# A two-helix minibinder against a helix-turn-helix domain

The starting design is a 79-residue minibinder whose two helices, joined by a short loop, lie against a helix-turn-helix conjugative transposon-like domain-containing protein from Bacillota.

Target sequence: MENREKGLLPYPIILSATKGEPEAMKIVICHYDSQISYLSLRKAYDKTGNTYYGVNTDIRDRLRSKLMQAVLVFEI

Starting binder: MNLEGFSLKELLKIRKRYYKWRNEIKKVLKDMEEYAKKGGLPQGKKALEKIQKDFNEIFKEIEKEIEEAIKEEIKKLNQ

This is the structural model for those sequences.
């Protein structure tokens, strides 16, 4: 449970994702969801005008797409 | 990674495709670095570092298998 999200993805899953296997791609993208979210944190404002950091979904979706496209370039 | 049945010529093409893929991944990691800088948060830097470390390990594993397959095909040609 706690150990399944630590460390490196098994590289056969990465290879399956490069071949376009949709379940493998989902595993790769989901594995990095928290990292992608942290990269997407930007200053935002609440309803009272106070600043906070929130996930900018446009940045997050762009980074997900960039990662998916790069993973799909490799073919054997 | 299944590299059985490929000739040396085919393996050299696979290695070239792999380096193209590695470069595309590195471009994405460089883009992520710019996003981490714009965010200005240590969590973004740490997130980038984890992704970089993971892909460097993946690159090492793939390169090892390709080079071993190439070495084996060269060995067969010398017999």
């Amino acid at each position: 449970m706690e150990n399944r999200e630590k460390g490196l993805l098994p590289y056969p899953i990465i290879l399956s994702a490069t071949k376009g296997e949709p379940e493998a791609m989902k595993i790769v993208i989901c594995h990095y969801d928290s990292q992608i979210s942290y990269l997407s944190l930007r200053k935002a404002y609440d309803k009272t005008g106070n600043t906070y950091y929130g996930v900018n979904t446009d940045i997050r979706d762009r980074l997900r797409s960039k990662l998916m496209q790069a993973v799909l370039v490799f073919e054997i | 990674m299944n590299l059985e049945g490929f000739s040396l010529k085919e393996l050299l093409k696979i290695r070239k495709r792999y380096y193209k893929w590695r470069n595309e991944i590195k471009k994405v990691l460089k883009d992520m670095e710019e996003y981490a800088k714009k965010g200005g948060l240590p969590q973004g830097k740490k997130a980038l570092e984890k992704i970089q470390k993971d892909f460097n390990e993946i690159f090492k594993e793939i390169e090892k298998e390709i080079e071993e397959a190439i070495k084996e095909e060269i060995k067969k040609l010398n017999q």

The binder's first helix runs from the target's C-terminal residues, around Phe74, past Lys66 to Arg62. The loop meets the target's strands at Leu41 and Tyr53, and the second helix returns along target Gln35, Tyr32, Leu8 and Tyr11. All structures and binding changes here come from computation, not from experiment. Each mutant is built from and compared with the template, the best design so far.

## Along the two helices

The first mutant changes Tyr35 to Phe and Glu57 to Lys, and is predicted to destabilize the complex. Binder Tyr35, at the end of the first helix, rests on target Ile59 and Leu63 and hydrogen bonds to target Arg62. Phe keeps the nonpolar contacts and a backbone hydrogen bond to target Arg42, but without a hydroxyl it loses the bond to Arg62. Lys57 touches target Leu8 much as Glu did. The missing polar partner is a plausible cause, although the charge reversal may also contribute.

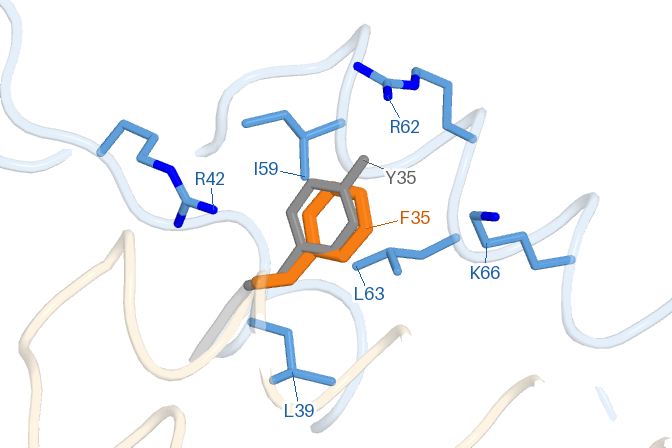
Tyr35 to Phe near target Arg42, Ile59, Arg62 and Leu63, with the old side chain gray, the new one orange and target residues blue. Here and below, any dashes link polar atoms that lie close in one sampled model; a bond that most other predictions lack is treated as absent in the text.

Changing Lys38 to Arg and Glu61 to Pro leaves the ranking about where it was. Either basic side chain at binder position 38 only grazes target Arg42. In the second helix, Pro61 gives up the contact Glu made with target Tyr11. Proline usually strains a helix, so its tolerance is surprising, though new contacts from binder Lys20 and Lys50 may compensate. The template stays.

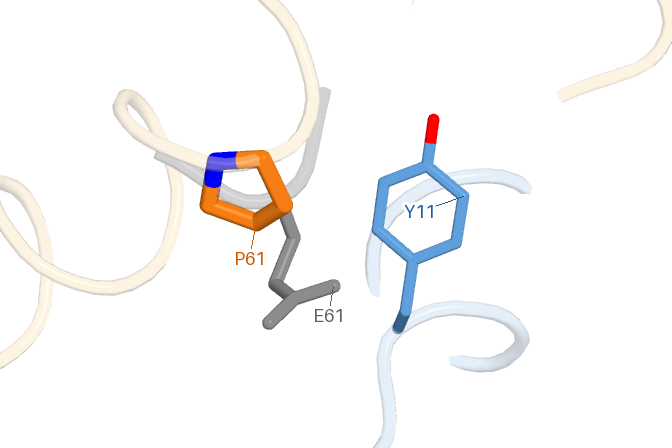
Glu61 to Pro beside target Tyr11.

Val28 to Tyr, together with Lys50 to Gln, gives a predicted loss. Binder Val28, midway along the first helix, sits against target Lys66. Tyr reaches further, touching target Leu67 and hydrogen bonding to the backbone of target Leu63, but binder Phe55 loses its own contact with Leu67. Gln50 also largely withdraws from target Gln35. The large ring may be crowding a neighbor, a reminder that a new hydrogen bond does not guarantee a better interface.

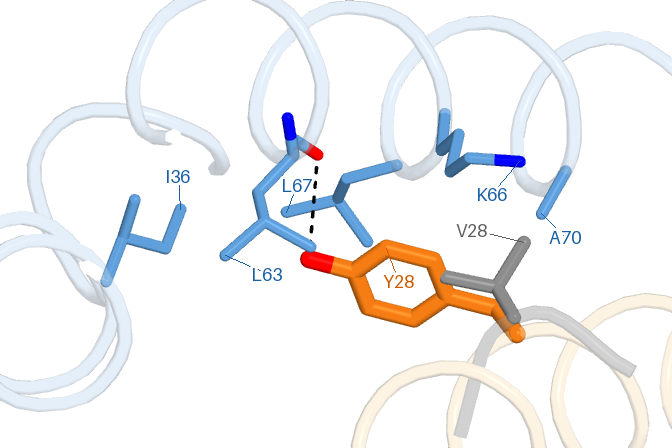
Val28 to Tyr among target Leu63, Lys66, Leu67 and Ala70.

## The target's C-terminal patch and strands

The mutant with Trp21 to Tyr and Leu41 to Val ranks lower. Binder Trp21 covers a largely nonpolar patch of target Ile14, Thr18, Val71, Val73 and Phe74, and hydrogen bonds to the target backbone at Ala70 and Val71. Tyr loses those bonds and shifts outward to target Val73, Glu75 and Ile76. In the loop, Val41 still meets target Leu41 and Tyr53. The ring's departure from the patch could explain the result, but the shorter loop side chain cannot be excluded.

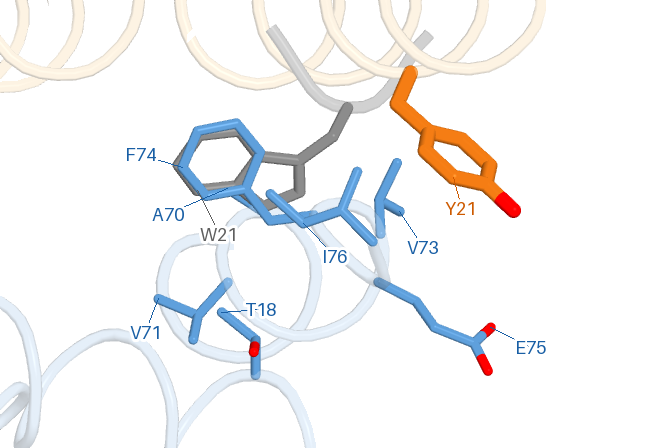
Trp21 to Tyr with target Thr18, Ala70, Val71 and Val73 through Ile76.

Met1 to Val, on its own, is predicted to bind worse. The binder's N-terminal Met spans target Tyr11, Leu15, Phe74 and Ile76, linking the target's first helix to its tail. Val keeps Tyr11 and Leu15 but loses the tail contacts and a backbone hydrogen bond to Tyr11. A short, branched side chain seems unable to bridge this gap.

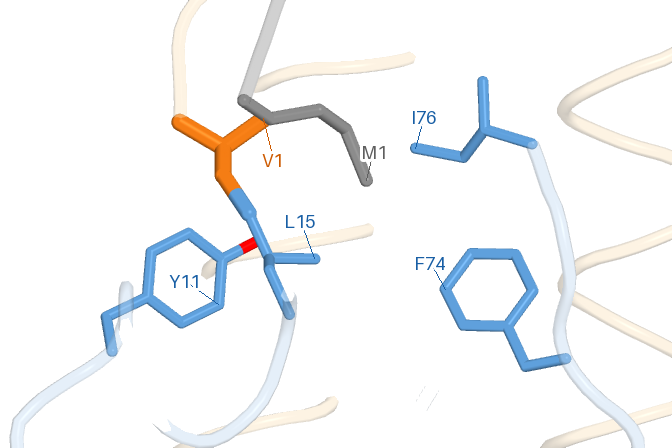
Met1 to Val with target Tyr11, Leu15, Phe74 and Ile76.

Pairing Arg17 to Phe with Leu41 to Ile is predicted to destabilize the complex. Binder Arg17 lightly brushes target Phe74, Glu75 and Ile76, whereas Phe settles against target Val73. Ile41 keeps the same partners as Leu, target Leu41 and Tyr53. The contacts offer no clear explanation, though this mutant shares a β-branched residue at position 41 with the earlier Val41 mutant, and that shape may suit the loop poorly.

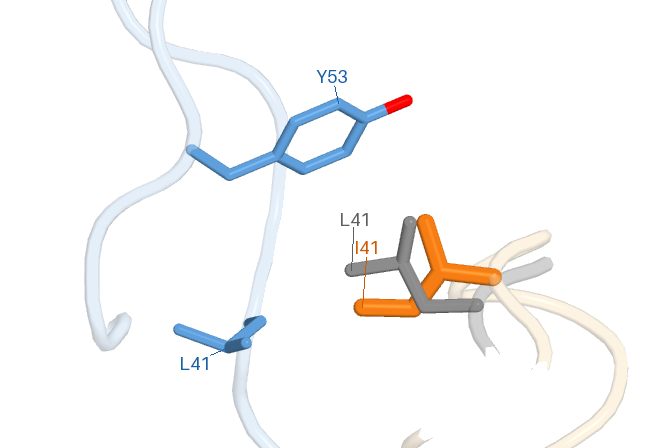
Leu41 to Ile against target Leu41 and Tyr53.

## The second helix, from target Tyr11 to Tyr32

Replacing Glu57 with Ser and Ile58 with Ser brings a predicted loss. Both original binder residues touch target Leu8, and Ile58 also reaches target Ile14. Ser57 makes no lasting contact, Ser58 meets only target Tyr11, and binder Asp54 slips off Leu8 too. Small polar side chains probably cover this hydrophobic surface poorly, and serine also favors helices less than the residues it replaces.

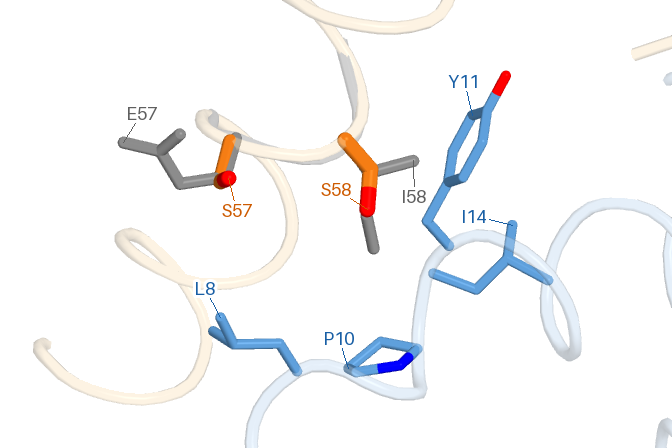
Glu57 to Ser and Ile58 to Ser near target Leu8, Pro10, Tyr11 and Ile14.

Glu61 to Arg is predicted to stabilize the complex. Binder Arg61 lies against target Tyr11, as Glu did. Elsewhere, binder Phe55 gains target Ile14, while binder Asp54 and Ile58 lose target Leu8 and binder Met1 loses its packing against Tyr11. Arginine can interact favorably with an aromatic ring, but the contacts do not establish this, and removing Glu in favor of Pro brought no gain in its paired mutant. The improvement belongs to this single mutation, and Arg61 enters the template.

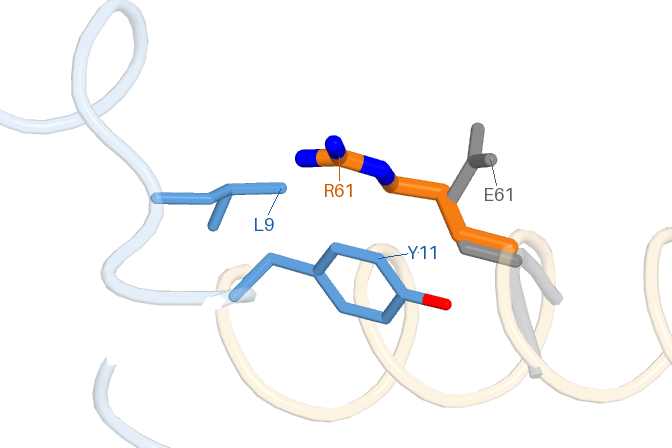
Glu61 to Arg near target Leu9 and Tyr11.

With Asp31 to Glu and Phe55 to Trp, the design ranks higher. Binder Asp31 forms a salt bridge with target Lys66, and the longer Glu reaches target Arg62 as well. Binder Trp55 keeps target Ile14 and Tyr32, trades target Leu67 for Val71, and adds a hydrogen bond to Tyr32, which a Phe side chain cannot make. Binder Val28 now touches Leu67. Both mutations add a polar interaction and either could be responsible, so the credit stays with the pair. Both are carried forward.

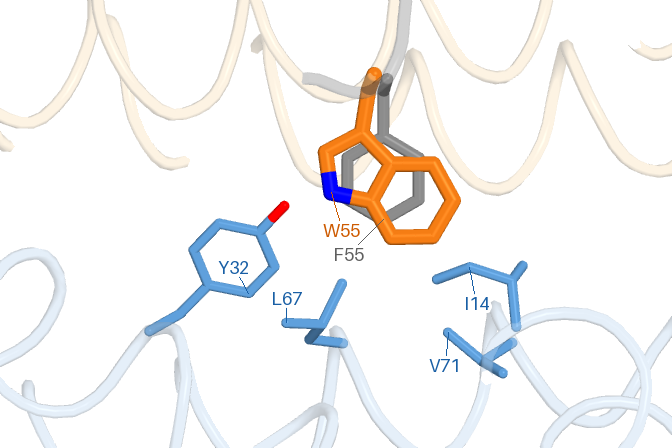
Phe55 to Trp among target Ile14, Tyr32, Leu67 and Val71.

The combination of Lys46 to Val and Asp54 to Tyr is predicted to bind worse. Binder position 46 has no persistent target contact in either form. Binder Asp54 touches target Leu8 and hydrogen bonds to target Tyr32. Tyr spreads further, onto target Gly7 and His31, but loses that bond, while binder Lys50 loses target Gln35. The wider coverage may not repay the lost polar contact, though Val46 could also weaken the helix.

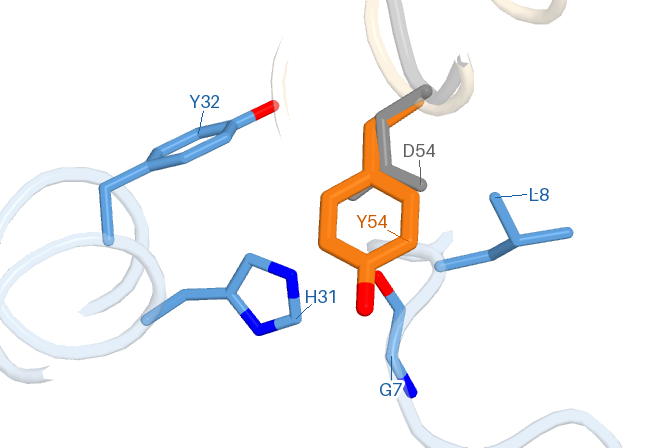
Asp54 to Tyr with target Gly7, Leu8, His31 and Tyr32.

Ile51 to Val makes no appreciable difference to the ranking. Both binder side chains rest on target Tyr32 and Gln35, so the extra carbon of Ile appears dispensable. The template keeps Ile.

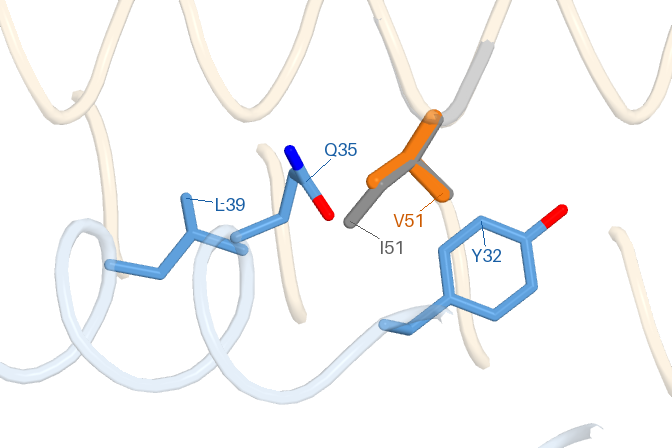
Ile51 to Val near target Tyr32, Gln35 and Leu39.

## Around target Arg62 and Lys66

Val28 to Gln yields a predicted loss. In the template, binder Val28 contacts target Lys66 and Leu67, and Gln exchanges Leu67 for target Ala70. Its neighbors suffer as well: binder Ile25 loses target Val71, binder Met32 loses target Leu39, and binder Glu31 loses its salt bridge to target Arg62. Taken with the Tyr28 mutant, this suggests that a compact nonpolar residue lets the surrounding helix sit best.

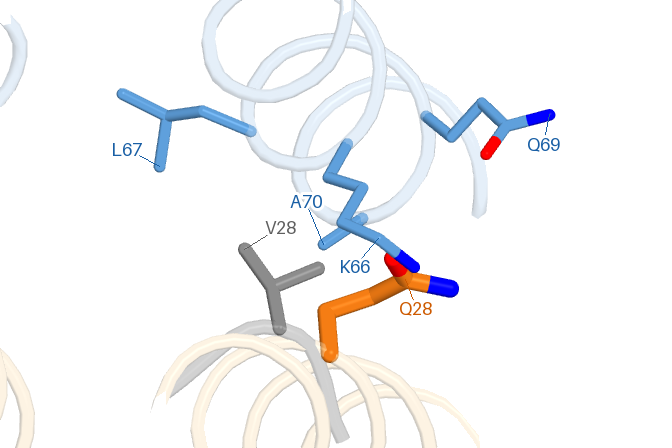
Val28 to Gln with target Lys66, Leu67, Gln69 and Ala70.

Combining Tyr35 to Glu with Ile51 to Val leaves predicted binding essentially unchanged. Val51, neutral on its own, keeps its usual partners. Binder Glu35 still touches target Ile59 and Leu63, retains the backbone hydrogen bond to target Arg42, and forms salt bridges with target Arg42 and Arg62. The ring therefore seems replaceable if the side chain can engage an arginine, which fits the lower rank of the Phe35 mutant. Neither mutation is kept.

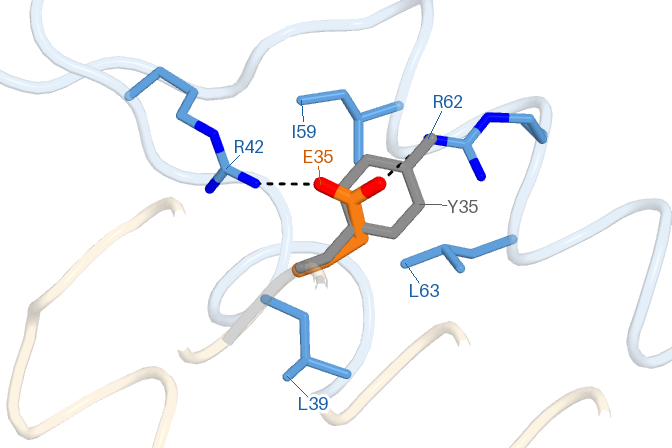
Tyr35 to Glu among target Arg42, Ile59, Arg62 and Leu63.

## The binder's N-terminus, loop and first helix

A mutant carrying Met1 to Phe and Leu41 to Asp ranks lower. Binder Phe1 preserves the template's contacts with target Tyr11, Leu15 and Ile76. In the loop, Asp41 loses target Tyr53 and scarcely reaches target Leu41. A short, charged side chain on this hydrophobic surface is the likelier cause, although Phe1 is not tested alone and binder Trp55 also loses target Ile14.

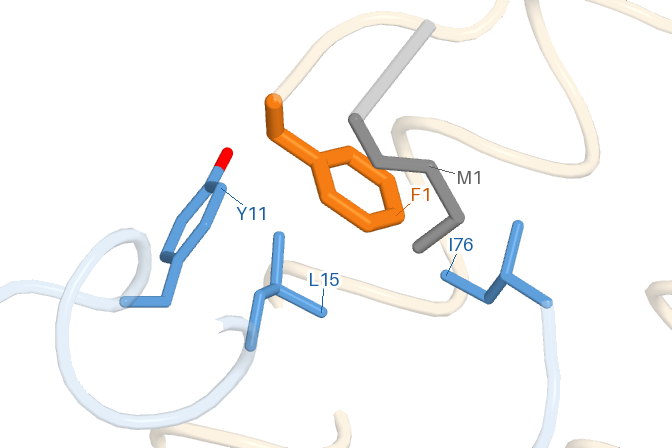
Met1 to Phe with target Tyr11, Leu15 and Ile76.

Arg17 to Ser, made with Trp21 to Phe, gives a predicted gain. Binder Ser17 keeps a hydrogen bond to the backbone of target Glu75 and sits more snugly against that residue. Binder Phe21 gives up target Thr18 and the backbone hydrogen bonds of Trp, but lies on target Val71, Val73 and Phe74. Binder Ile14, Lys20 and Glu24 gain contacts along this stretch, while binder Trp55 loses target Ile14 and Val71. The smaller pair may let the helix settle closer, and Phe, with no hydroxyl to satisfy, stays on the patch that Tyr shifted away from. Their separate contributions are unknown, and both join the template.

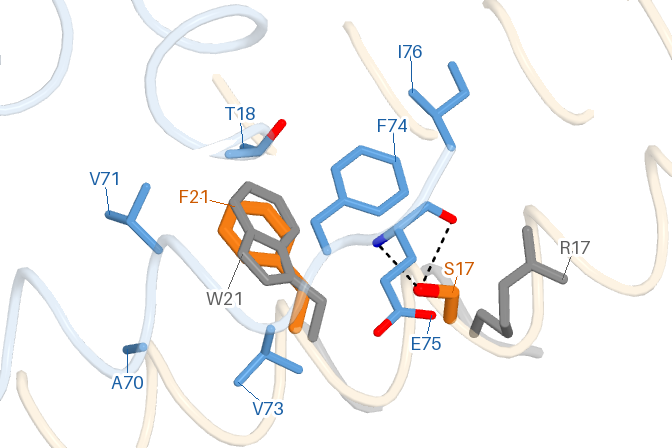
Arg17 to Ser and Trp21 to Phe with target Thr18, Ala70, Val71 and Val73 through Ile76.

Lys38 to Glu ranks about level with the template. Binder Lys38 hardly meets target Arg42, whereas Glu contacts it and forms a salt bridge. Meanwhile, binder Lys20 loses target Val73. A salt bridge at the interface edge may gain little over hydration by water, consistent with the similar indifference to Arg here. Lys38 stays.

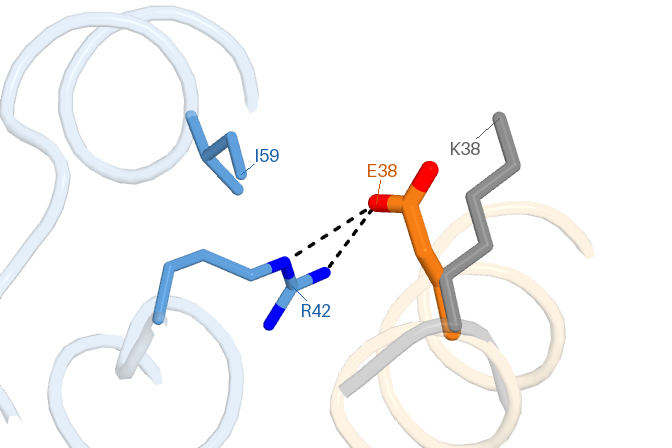
Lys38 to Glu near target Arg42 and Ile59.

## What the target wants from a binder

The best design carries Arg17 to Ser, Trp21 to Phe, Asp31 to Glu, Phe55 to Trp and Glu61 to Arg. It ranks far higher than the start, and its interface is predicted with confidence.

Final binder: MNLEGFSLKELLKIRKSYYKFRNEIKKVLKEMEEYAKKGGLPQGKKALEKIQKDWNEIFKRIEKEIEEAIKEEIKKLNQ

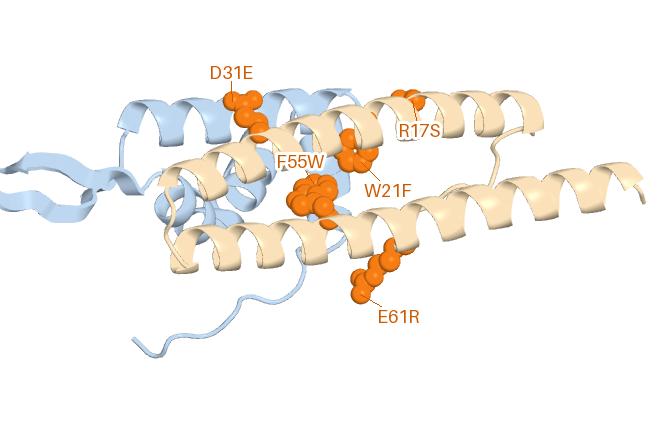
The final complex, with the target pale blue, the binder pale orange and side chains that differ from the start as orange spheres.

The predictions favor nonpolar side chains sized to their sites. These include a long residue at binder position 1 to reach from target Tyr11 to Ile76, compact Val28 against target Lys66 and Leu67, Leu41 on the target's strands, and Ile58 over target Leu8 and Ile14. Along the target's C-terminal patch, they favor Phe21 paired with a small residue, Ser, at position 17.

The favored polar contacts center on target Arg62 and Tyr32. Binder Glu31 and either Tyr or Glu at position 35 suit the arginine, while binder Asp54 and Trp55 hydrogen bond to the tyrosine. Arg is preferred at position 61, although it has no steady target contact in the final model. Position 38 tolerates either charge, and position 51 accepts Ile or Val.

The clearest things to avoid, each predicted to weaken binding on its own, are Val at position 1 and Gln at position 28. Paired mutations also argue against bulky rings at 28 and 54, Tyr at 21, Phe at 35, serines at 57 and 58, and β-branched or charged residues at 41.